Designing a minibinder against a HicB family antitoxin

The binder covers a surface formed mainly by two strands of the target and the loop that joins them. The target is a type II toxin-antitoxin system HicB family antitoxin from an Armatimonadota bacterium, possibly just one domain of it. All structures here are computed, and every verdict on binding comes from those models, not from measurement.

Target sequence: MTFTVVLVREEDGGYSVSVPALPGCFTQGDDLPEALRNSIEAIECHLESLHGHGDPIPSDVESCSVDVRHTREAVIYKVAVGAAQPKEVAVA

Starting binder, 65 residues: NLPIIIFFDGGDVFLRIPDLPNAKIEQHDSDDDSYFLITYKDKDGEKEKIIRYEFKDNKVTLFFD

In silico complex, binder last:
């Protein structure tokens, strides 16, 4: 399954991460690779909590918004989580 | 599944896709229909992708198809 991840560049050079489909799922990183790795871990932890509580897993969002007042850069990424599929797609 | 980077400068929005460094990105900005047209090549030929957006109230909203 995939979730949209919004990574907002902070004034100090790091990134603050939110997952619009998973309210309360936040993380950060000092650079983009770290923030992306932390995003995967944060999503996995959030999904484990939902499963442990018997809560439904939300569908991903169809749009996302970035507040531009405090940043000059945002990264939008769709993160695959719990997927058995490799990144490369087998040729049909 | 490709990261999309949005930059904000002087009230303008710019888009880059790092995993498609040779992509041609055209920005079409109008009052009621704003979008980025991304043209790139893969093994099957030339492809196009459209990312619609709105910029208002200090927010940029991206719409996924």
């Amino acid at each position: 399954m995939t979730f949209t991840v919004v990574l907002v560049r902070e004034e100090d050079g790091g990134y603050s991460v939110s997952v619009p489909a998973l309210p309360g799922c936040f993380t950060q990183g000092d650079d983009l690779p770290e923030a992306l790795r932390n995003s995967i871990e944060a999503i996995e932890c959030h999904l484990e909590s939902l499963h442990g509580h018997g809560d439904p897993i939300p569908s991903d969002v169809e749009s996302c918004s970035v507040d531009v007042r405090h940043t000059r850069e945002a990264v939008i990424y769709k993160v695959a989580v719990g997927a058995a599929q490799p990144k490369e797609v087998a040729v049909a | 599944n490709l990261p999309i980077i949005i930059f904000f400068d002087g009230g303008d929005v710019f888009l880059r896709i790092p995993d498609l460094p040779n992509a041609k990105i055209e920005q079409h900005d109008s009052d009621d229909d704003s979008y980025f047209l991304i043209t790139y090549k893969d093994k099957d030929g030339e492809k196009e992708k459209i990312i619609r957006y709105e910029f208002k109230d200090n927010k940029v909203t991206l719409f996924f198809d």

The binder's first strand forms backbone hydrogen bonds along target R72 to I76, while its sixth strand and the preceding loop pair with target E62 to V68. Every substitution is in the binder, and each variant is made from and compared with the current lead, initially the starting design.

1. What do L2R and N58D do to the starting design? The pair is predicted to be harmless, and the lead stays. Arginine at binder position 2 only grazes target I76 and Y77, as leucine does. In the loop, aspartate keeps asparagine's backbone hydrogen bond to target V68 and its contact with R69, with no evident benefit from the added negative charge.

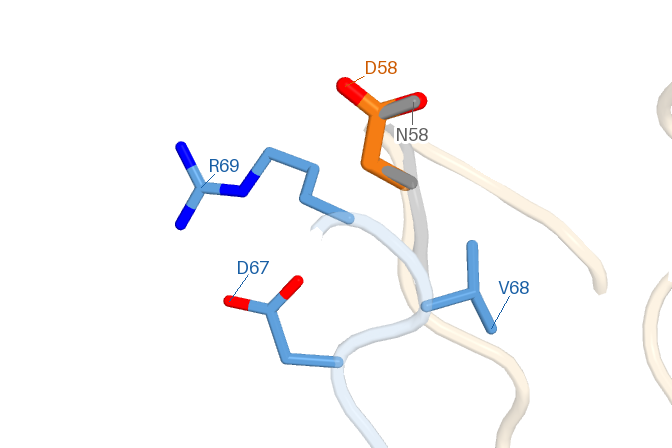
N58D beside target D67, V68 and R69, with the old side chain gray, the new one orange and target residues blue. In every panel, a dashed line is a polar contact in that particular model; a bond that most other predictions lack is treated as absent in the text.

2. How does a variant with F7Y and K59M fare? It scores about level with the current lead and is not kept. Tyrosine on the first strand rests against target E73 just as phenylalanine does. On the sixth strand, methionine lies against target S65, V66 and D67, where lysine makes only glancing contact, but the closer fit brings no clear gain.

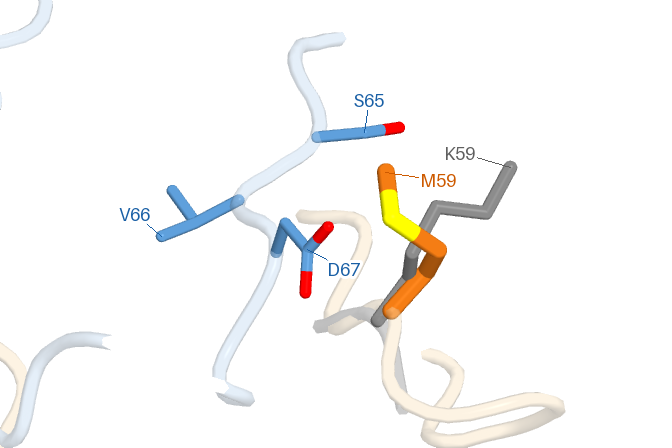
K59M with target S65, V66 and D67.

3. Do K59Y and F63E change the picture? Together they are predicted to be harmless, leaving the lead in place. Tyrosine settles against target D67, and glutamate takes over phenylalanine's contact with target S63, while binder F64 loses touch with target K78. Position 63 faces a small polar residue and apparently does not need a ring.

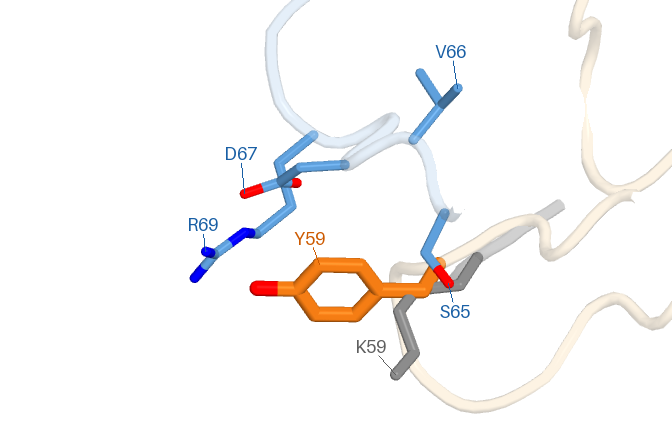
K59Y with target S65, V66, D67 and R69.

4. What follows from F7Q with F8V? The score hardly moves, so neither is adopted. Glutamine adds a hydrogen bond to target E73. Binder F8 spreads across target V66, V68 and T71 to A74, whereas valine retains just the V68 contact and the backbone bond to R72; binder I5 also leaves target V75. Either the broad ring contact is dispensable or the new hydrogen bond offsets its loss.

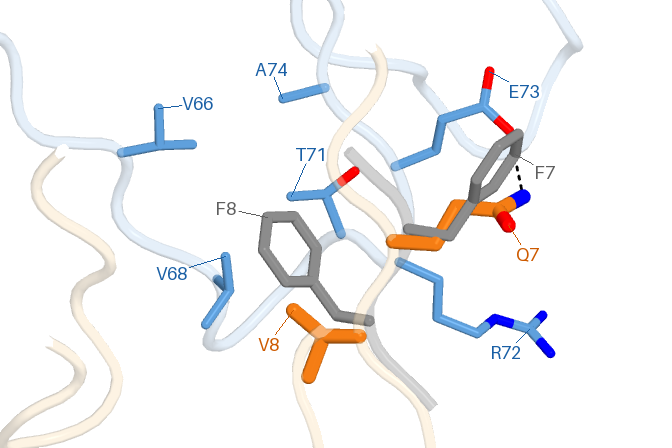
F8V and F7Q with target V66, V68 and T71 to A74.

5. Where do I5A and K59N leave the design? They leave it about even with the current lead, which stands. Binder I5 lies against target E73 and V75, while alanine merely brushes A74 and V75. Asparagine at 59 is as loosely engaged as lysine. Neither side chain seems to contribute much.

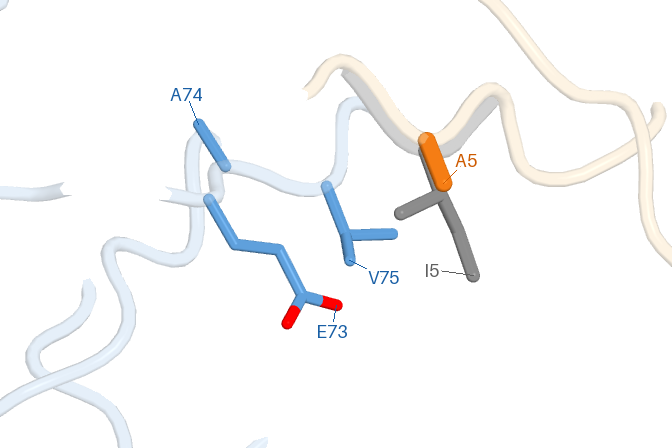
I5A with target E73, A74 and V75.

6. What is the effect of K43M and V60I? They are predicted to be harmless and are not carried forward. Binder loop position 43 makes no lasting target contact either way. Isoleucine at 60 keeps valine's backbone bond to target V66 but gives up its contact with V68. Elsewhere, binder D9 gains a salt bridge to target R72 and binder K59 meets target D67, without a net advantage.

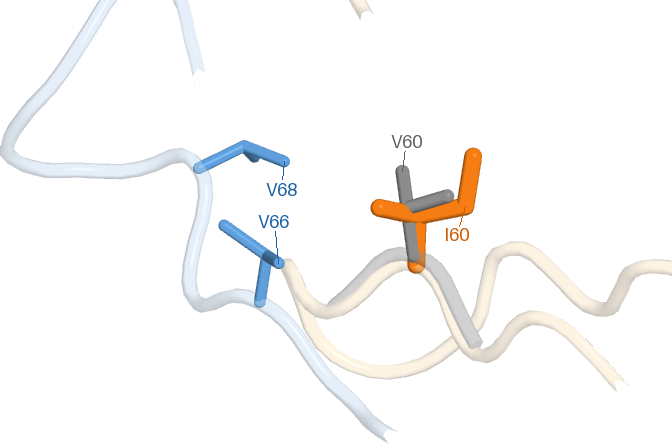
V60I with target V66 and V68.

7. How does I4T combined with F64H compare? This variant scores below the current lead and is dropped. Threonine preserves the backbone bond from binder position 4 to target I76. Binder F64 nestles among target T4, E62, S63, C64, I76 and K78, but the more polar histidine keeps only the backbone bond to E62. That lost packing is a likely cause, though threonine may share the blame.

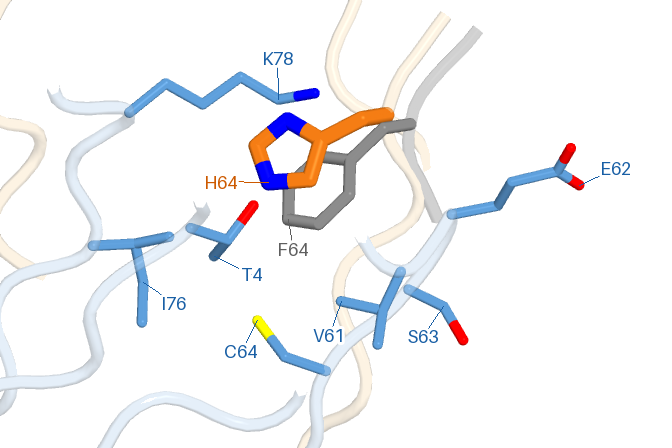
F64H with target T4, V61 to C64, I76 and K78.

8. What happens with L2A and F7I? The prediction is essentially unchanged, and so is the lead. Alanine skims target I76 and Y77 as leucine does. Isoleucine gives up phenylalanine's contact with target E73 and only brushes R72, which suggests that the side chain at binder position 7 matters little.

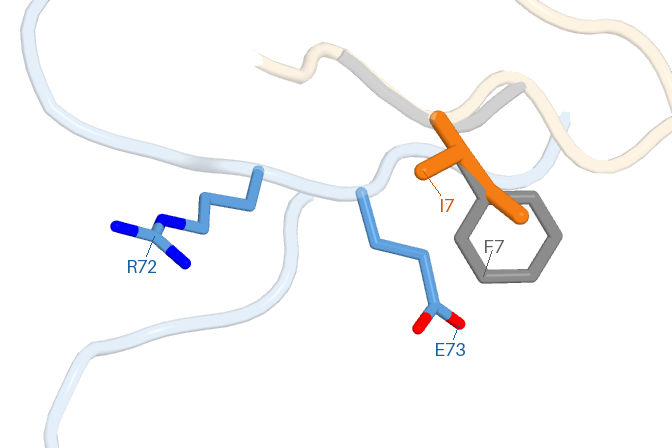
F7I with target R72 and E73.

9. How does the design respond to F8G and L62Q? The pair is predicted to be very harmful and is discarded. No reliable bound arrangement emerges, so the new contacts are unknown. Glycine removes the ring that covers target V68 and its neighbours, and it tends to destabilize strands. Glutamine puts a polar group where binder L62 pairs with target C64. Either change could be responsible.

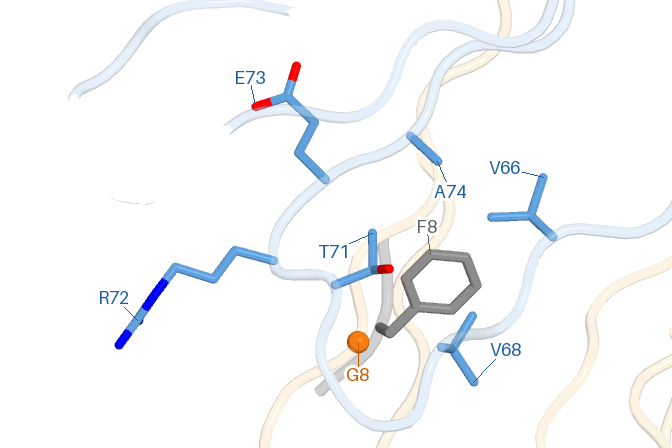
F8G with target V66, V68 and T71 to A74.

10. What comes of P3E and F7T? They are predicted to be harmless, and the lead is retained. Glutamate keeps proline's contact with target Y77 and also reaches V75, while threonine replaces phenylalanine against target E73. Both of these first-strand positions appear to tolerate polar side chains.

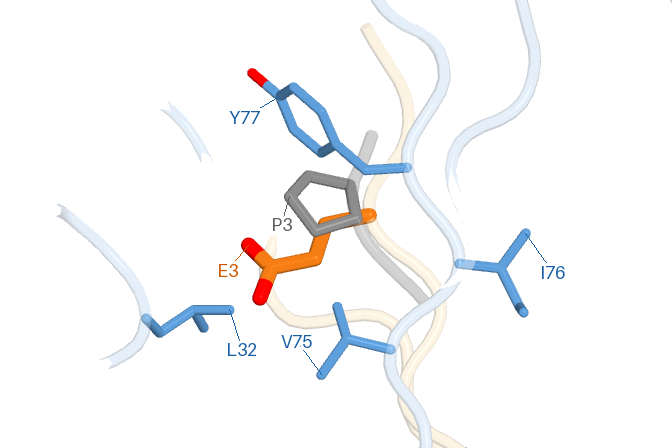
P3E with target L32, V75, I76 and Y77.

11. How do F55Y and F64M perform? The variant scores on a par with the current lead and is set aside. Tyrosine on the binder's fifth strand maintains phenylalanine's contact with target V68. Methionine keeps the backbone bond to target E62 and still lies against target T4, S63 and C64, though it falls short of I76 and K78. A long, flexible, nonpolar chain seems an adequate stand-in for the ring.

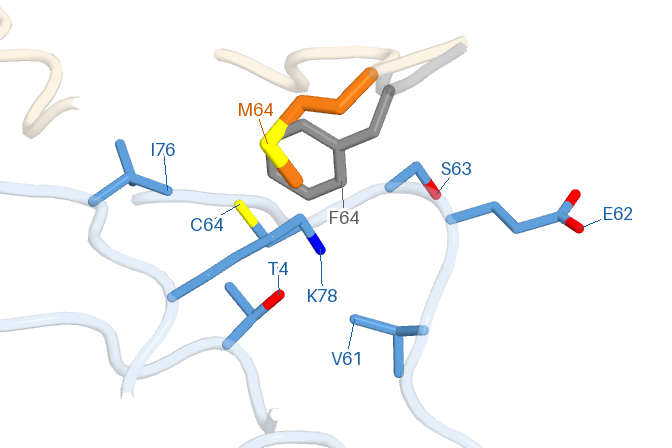
F64M with target T4, V61 to C64, I76 and K78.

12. What is the result of I6F with V60L? It scores above the current lead and takes its place. Phenylalanine keeps isoleucine's backbone bond to target A74 and adds packing against I76. Leucine holds the backbone bond to target V66 but loses valine's V68 contact. Binder K59 and F64 gain contacts with target S65 and V61, respectively, while binder F8 withdraws from target V66 and T71. Covering the hydrophobic I76 plausibly helps, but the two substitutions are not tested separately.

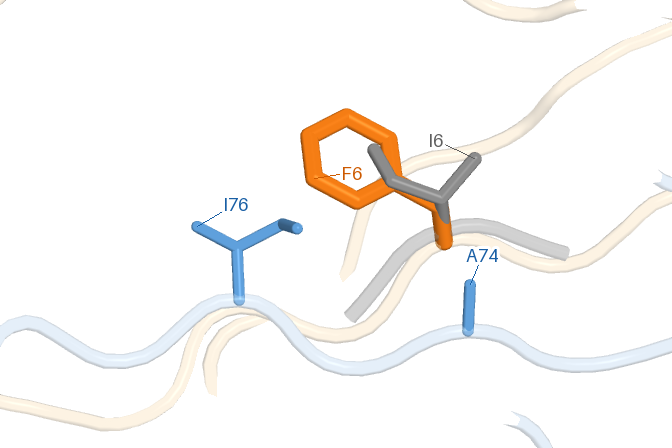
I6F with target A74 and I76.

13. What do I4V and F64G do to this lead? They are predicted to be strongly harmful and are rejected. Backbone bonds to target I76 and E62 survive, but glycine forfeits all of binder F64's packing. Binder F6 and L62 lose target I76, which binder Y53 and L60 now touch instead, and binder K59 leaves target S65. Removing the ring probably unsettles the interface, although valine may contribute.

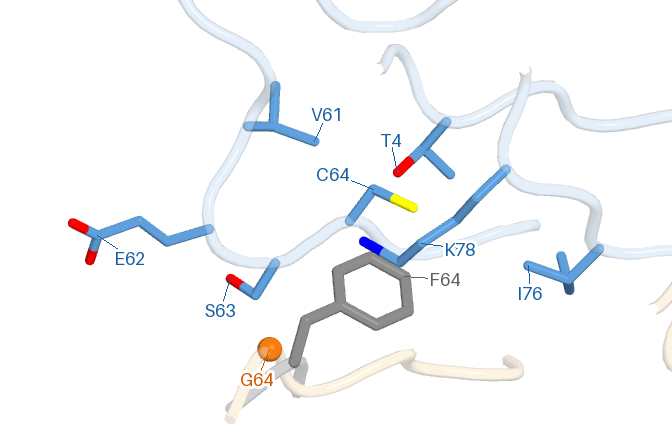
F64G with target T4, V61 to C64, I76 and K78.

14. Does N1S with N58D make a difference? The pair is predicted to be harmless, so the lead holds. Where asparagine at the binder's tip only grazes target Y77 and K78, serine touches K78 and hydrogen-bonds to its backbone. Aspartate again preserves the links to target V68 and R69, and binder F64 loses target V61. The extra bond yields no evident overall gain.

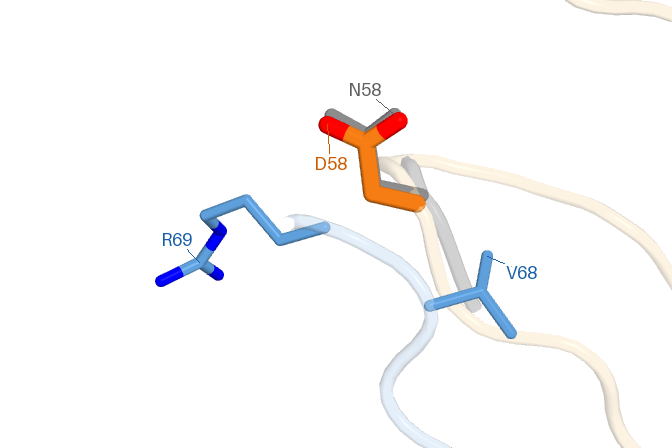
N58D with target V68 and R69.

15. What about I4W together with F64H? This variant scores far below the current lead and is abandoned. The model cannot place it on the target with confidence. Histidine may again sacrifice the packing around target T4 and C64, and tryptophan may be too bulky where binder I4 pairs with target I76, but their effects cannot be separated.

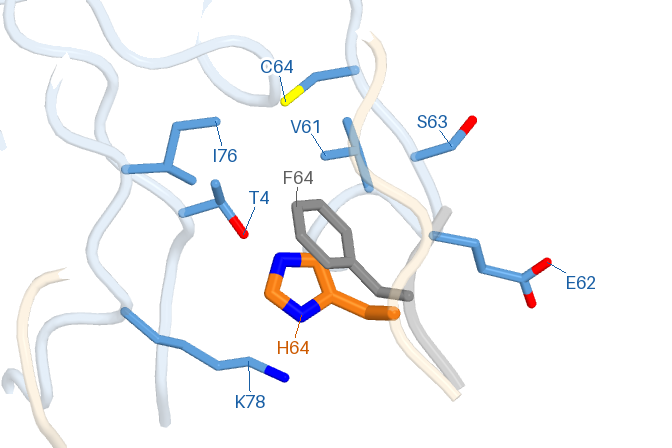
F64H with target T4, V61 to C64, I76 and K78.

16. How do P3L and L62Y turn out? They are predicted to be harmful, and neither is kept. Leucine meets target Y77 as proline does, and tyrosine retains leucine's backbone bond to target C64 and contact with I76. Only binder F64's contact with target V61 disappears, as it also does in a harmless variant, so the contacts do not explain the decline.

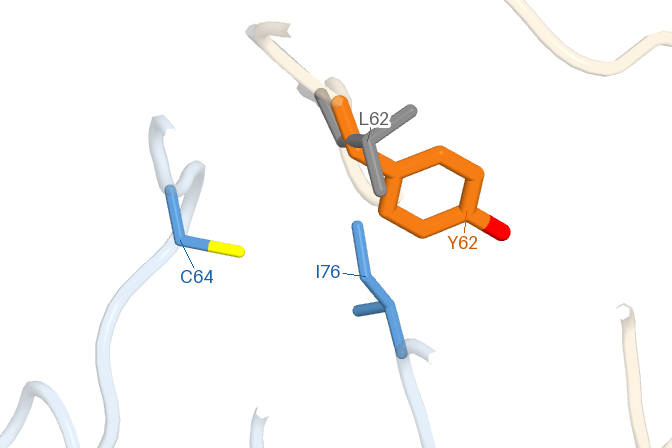
L62Y with target C64 and I76.

17. What is the outcome of L2I and L60Q? The variant falls far below the current lead, which remains. No trustworthy complex is predicted. Binder position 2 is peripheral and has accepted arginine and alanine, so suspicion falls on glutamine. Valine, isoleucine and leucine all serve at binder position 60, beside target V66, suggesting that this site needs a nonpolar side chain.

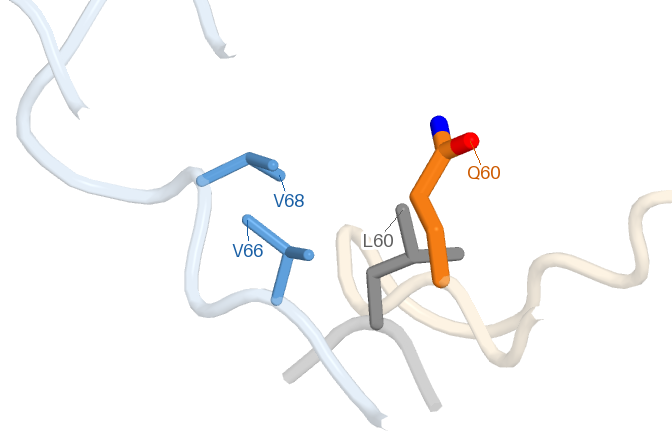
L60Q with target V66 and V68.

18. Where does K59Y with F64I land? It scores below the current lead and is not adopted. Tyrosine trades lysine's contact with target S65 for one with D67. Isoleucine keeps the backbone bond to target E62 and touches target T4, E62 and S63, but loses V61, C64, I76 and K78. Since K59Y appears earlier in a harmless variant, the shorter, branched side chain at 64 is the likelier cause.

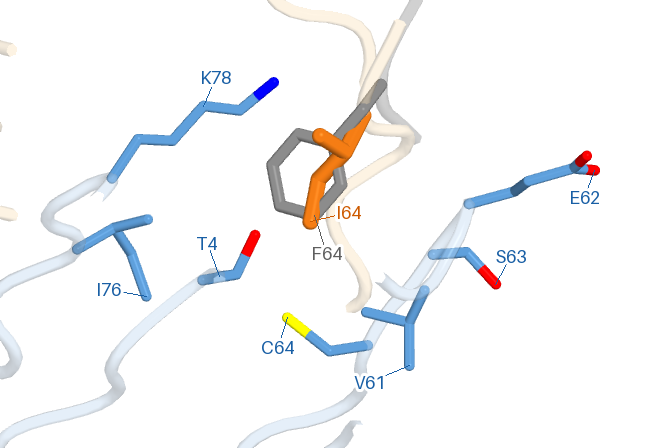
F64I with target T4, V61 to C64, I76 and K78.

19. What do P3I and I4L bring? The pair is predicted to be helpful and becomes the current lead. Isoleucine keeps proline's contact with target Y77, while leucine at 4 adds side-chain packing to the existing backbone bond with target I76. Binder L2 gains a backbone bond to target K78, and binder N1 touches target V79 and hydrogen-bonds to the A80 backbone; binder F64 loses target V61. Replacing proline may let the strand pair further, but P3E and P3L show no such extension, so leucine at 4 or the combination may matter.

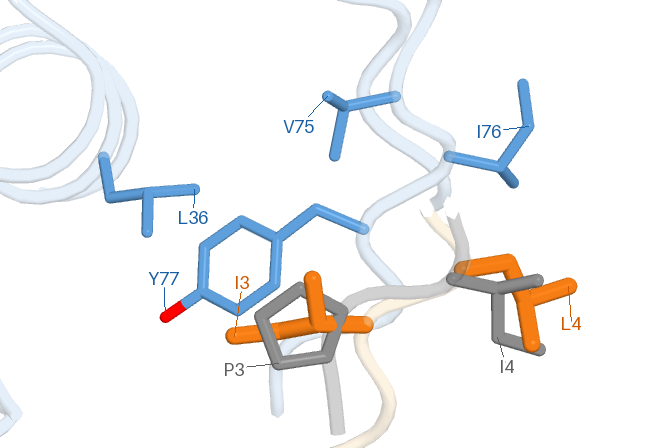
P3I and I4L with target L36, V75, I76 and Y77.

The best design carries P3I, I4L, I6F and V60L. It scores far above the starting design, and its interface is predicted with confidence.

Final binder: NLILIFFFDGGDVFLRIPDLPNAKIEQHDSDDDSYFLITYKDKDGEKEKIIRYEFKDNKLTLFFD

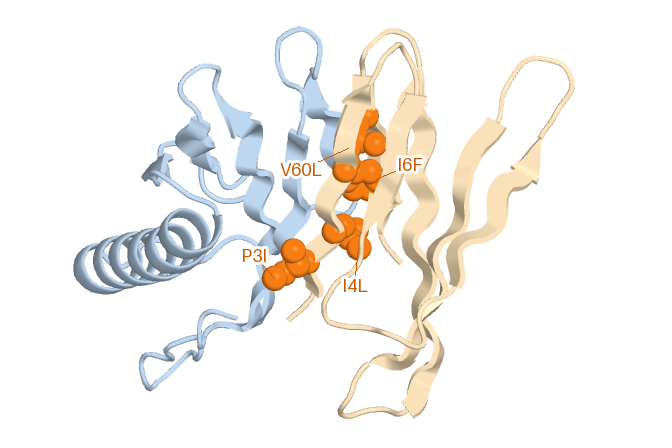
The whole final complex, with the target pale blue, the binder pale orange and side chains that differ from the start as orange spheres.

The predictions favor a binder that pairs its backbone with both target strands, from E62 to V68 and from R72 onward to A80. They also favor hydrophobic cover for target I76, supplied here by binder L4, F6, L62 and F64. Binder position 64 does best with a large nonpolar side chain, phenylalanine or methionine, that reaches target T4 and C64. Position 60 suits an aliphatic residue, position 62 suits leucine, and position 8 accepts phenylalanine or valine against target V68.

Binder positions 2, 5, 7, 58, 59 and 63 appear permissive, and added polar contacts around the edges bring no clear predicted gain by themselves. The models disfavor variants with glycine, histidine or isoleucine at 64, glutamine at 60, glutamine or tyrosine at 62, glycine at 8, and threonine, valine or tryptophan at 4. Each is tested alongside another substitution, so the best-supported caution is the recurring one: avoid losing the broad nonpolar packing at binder position 64.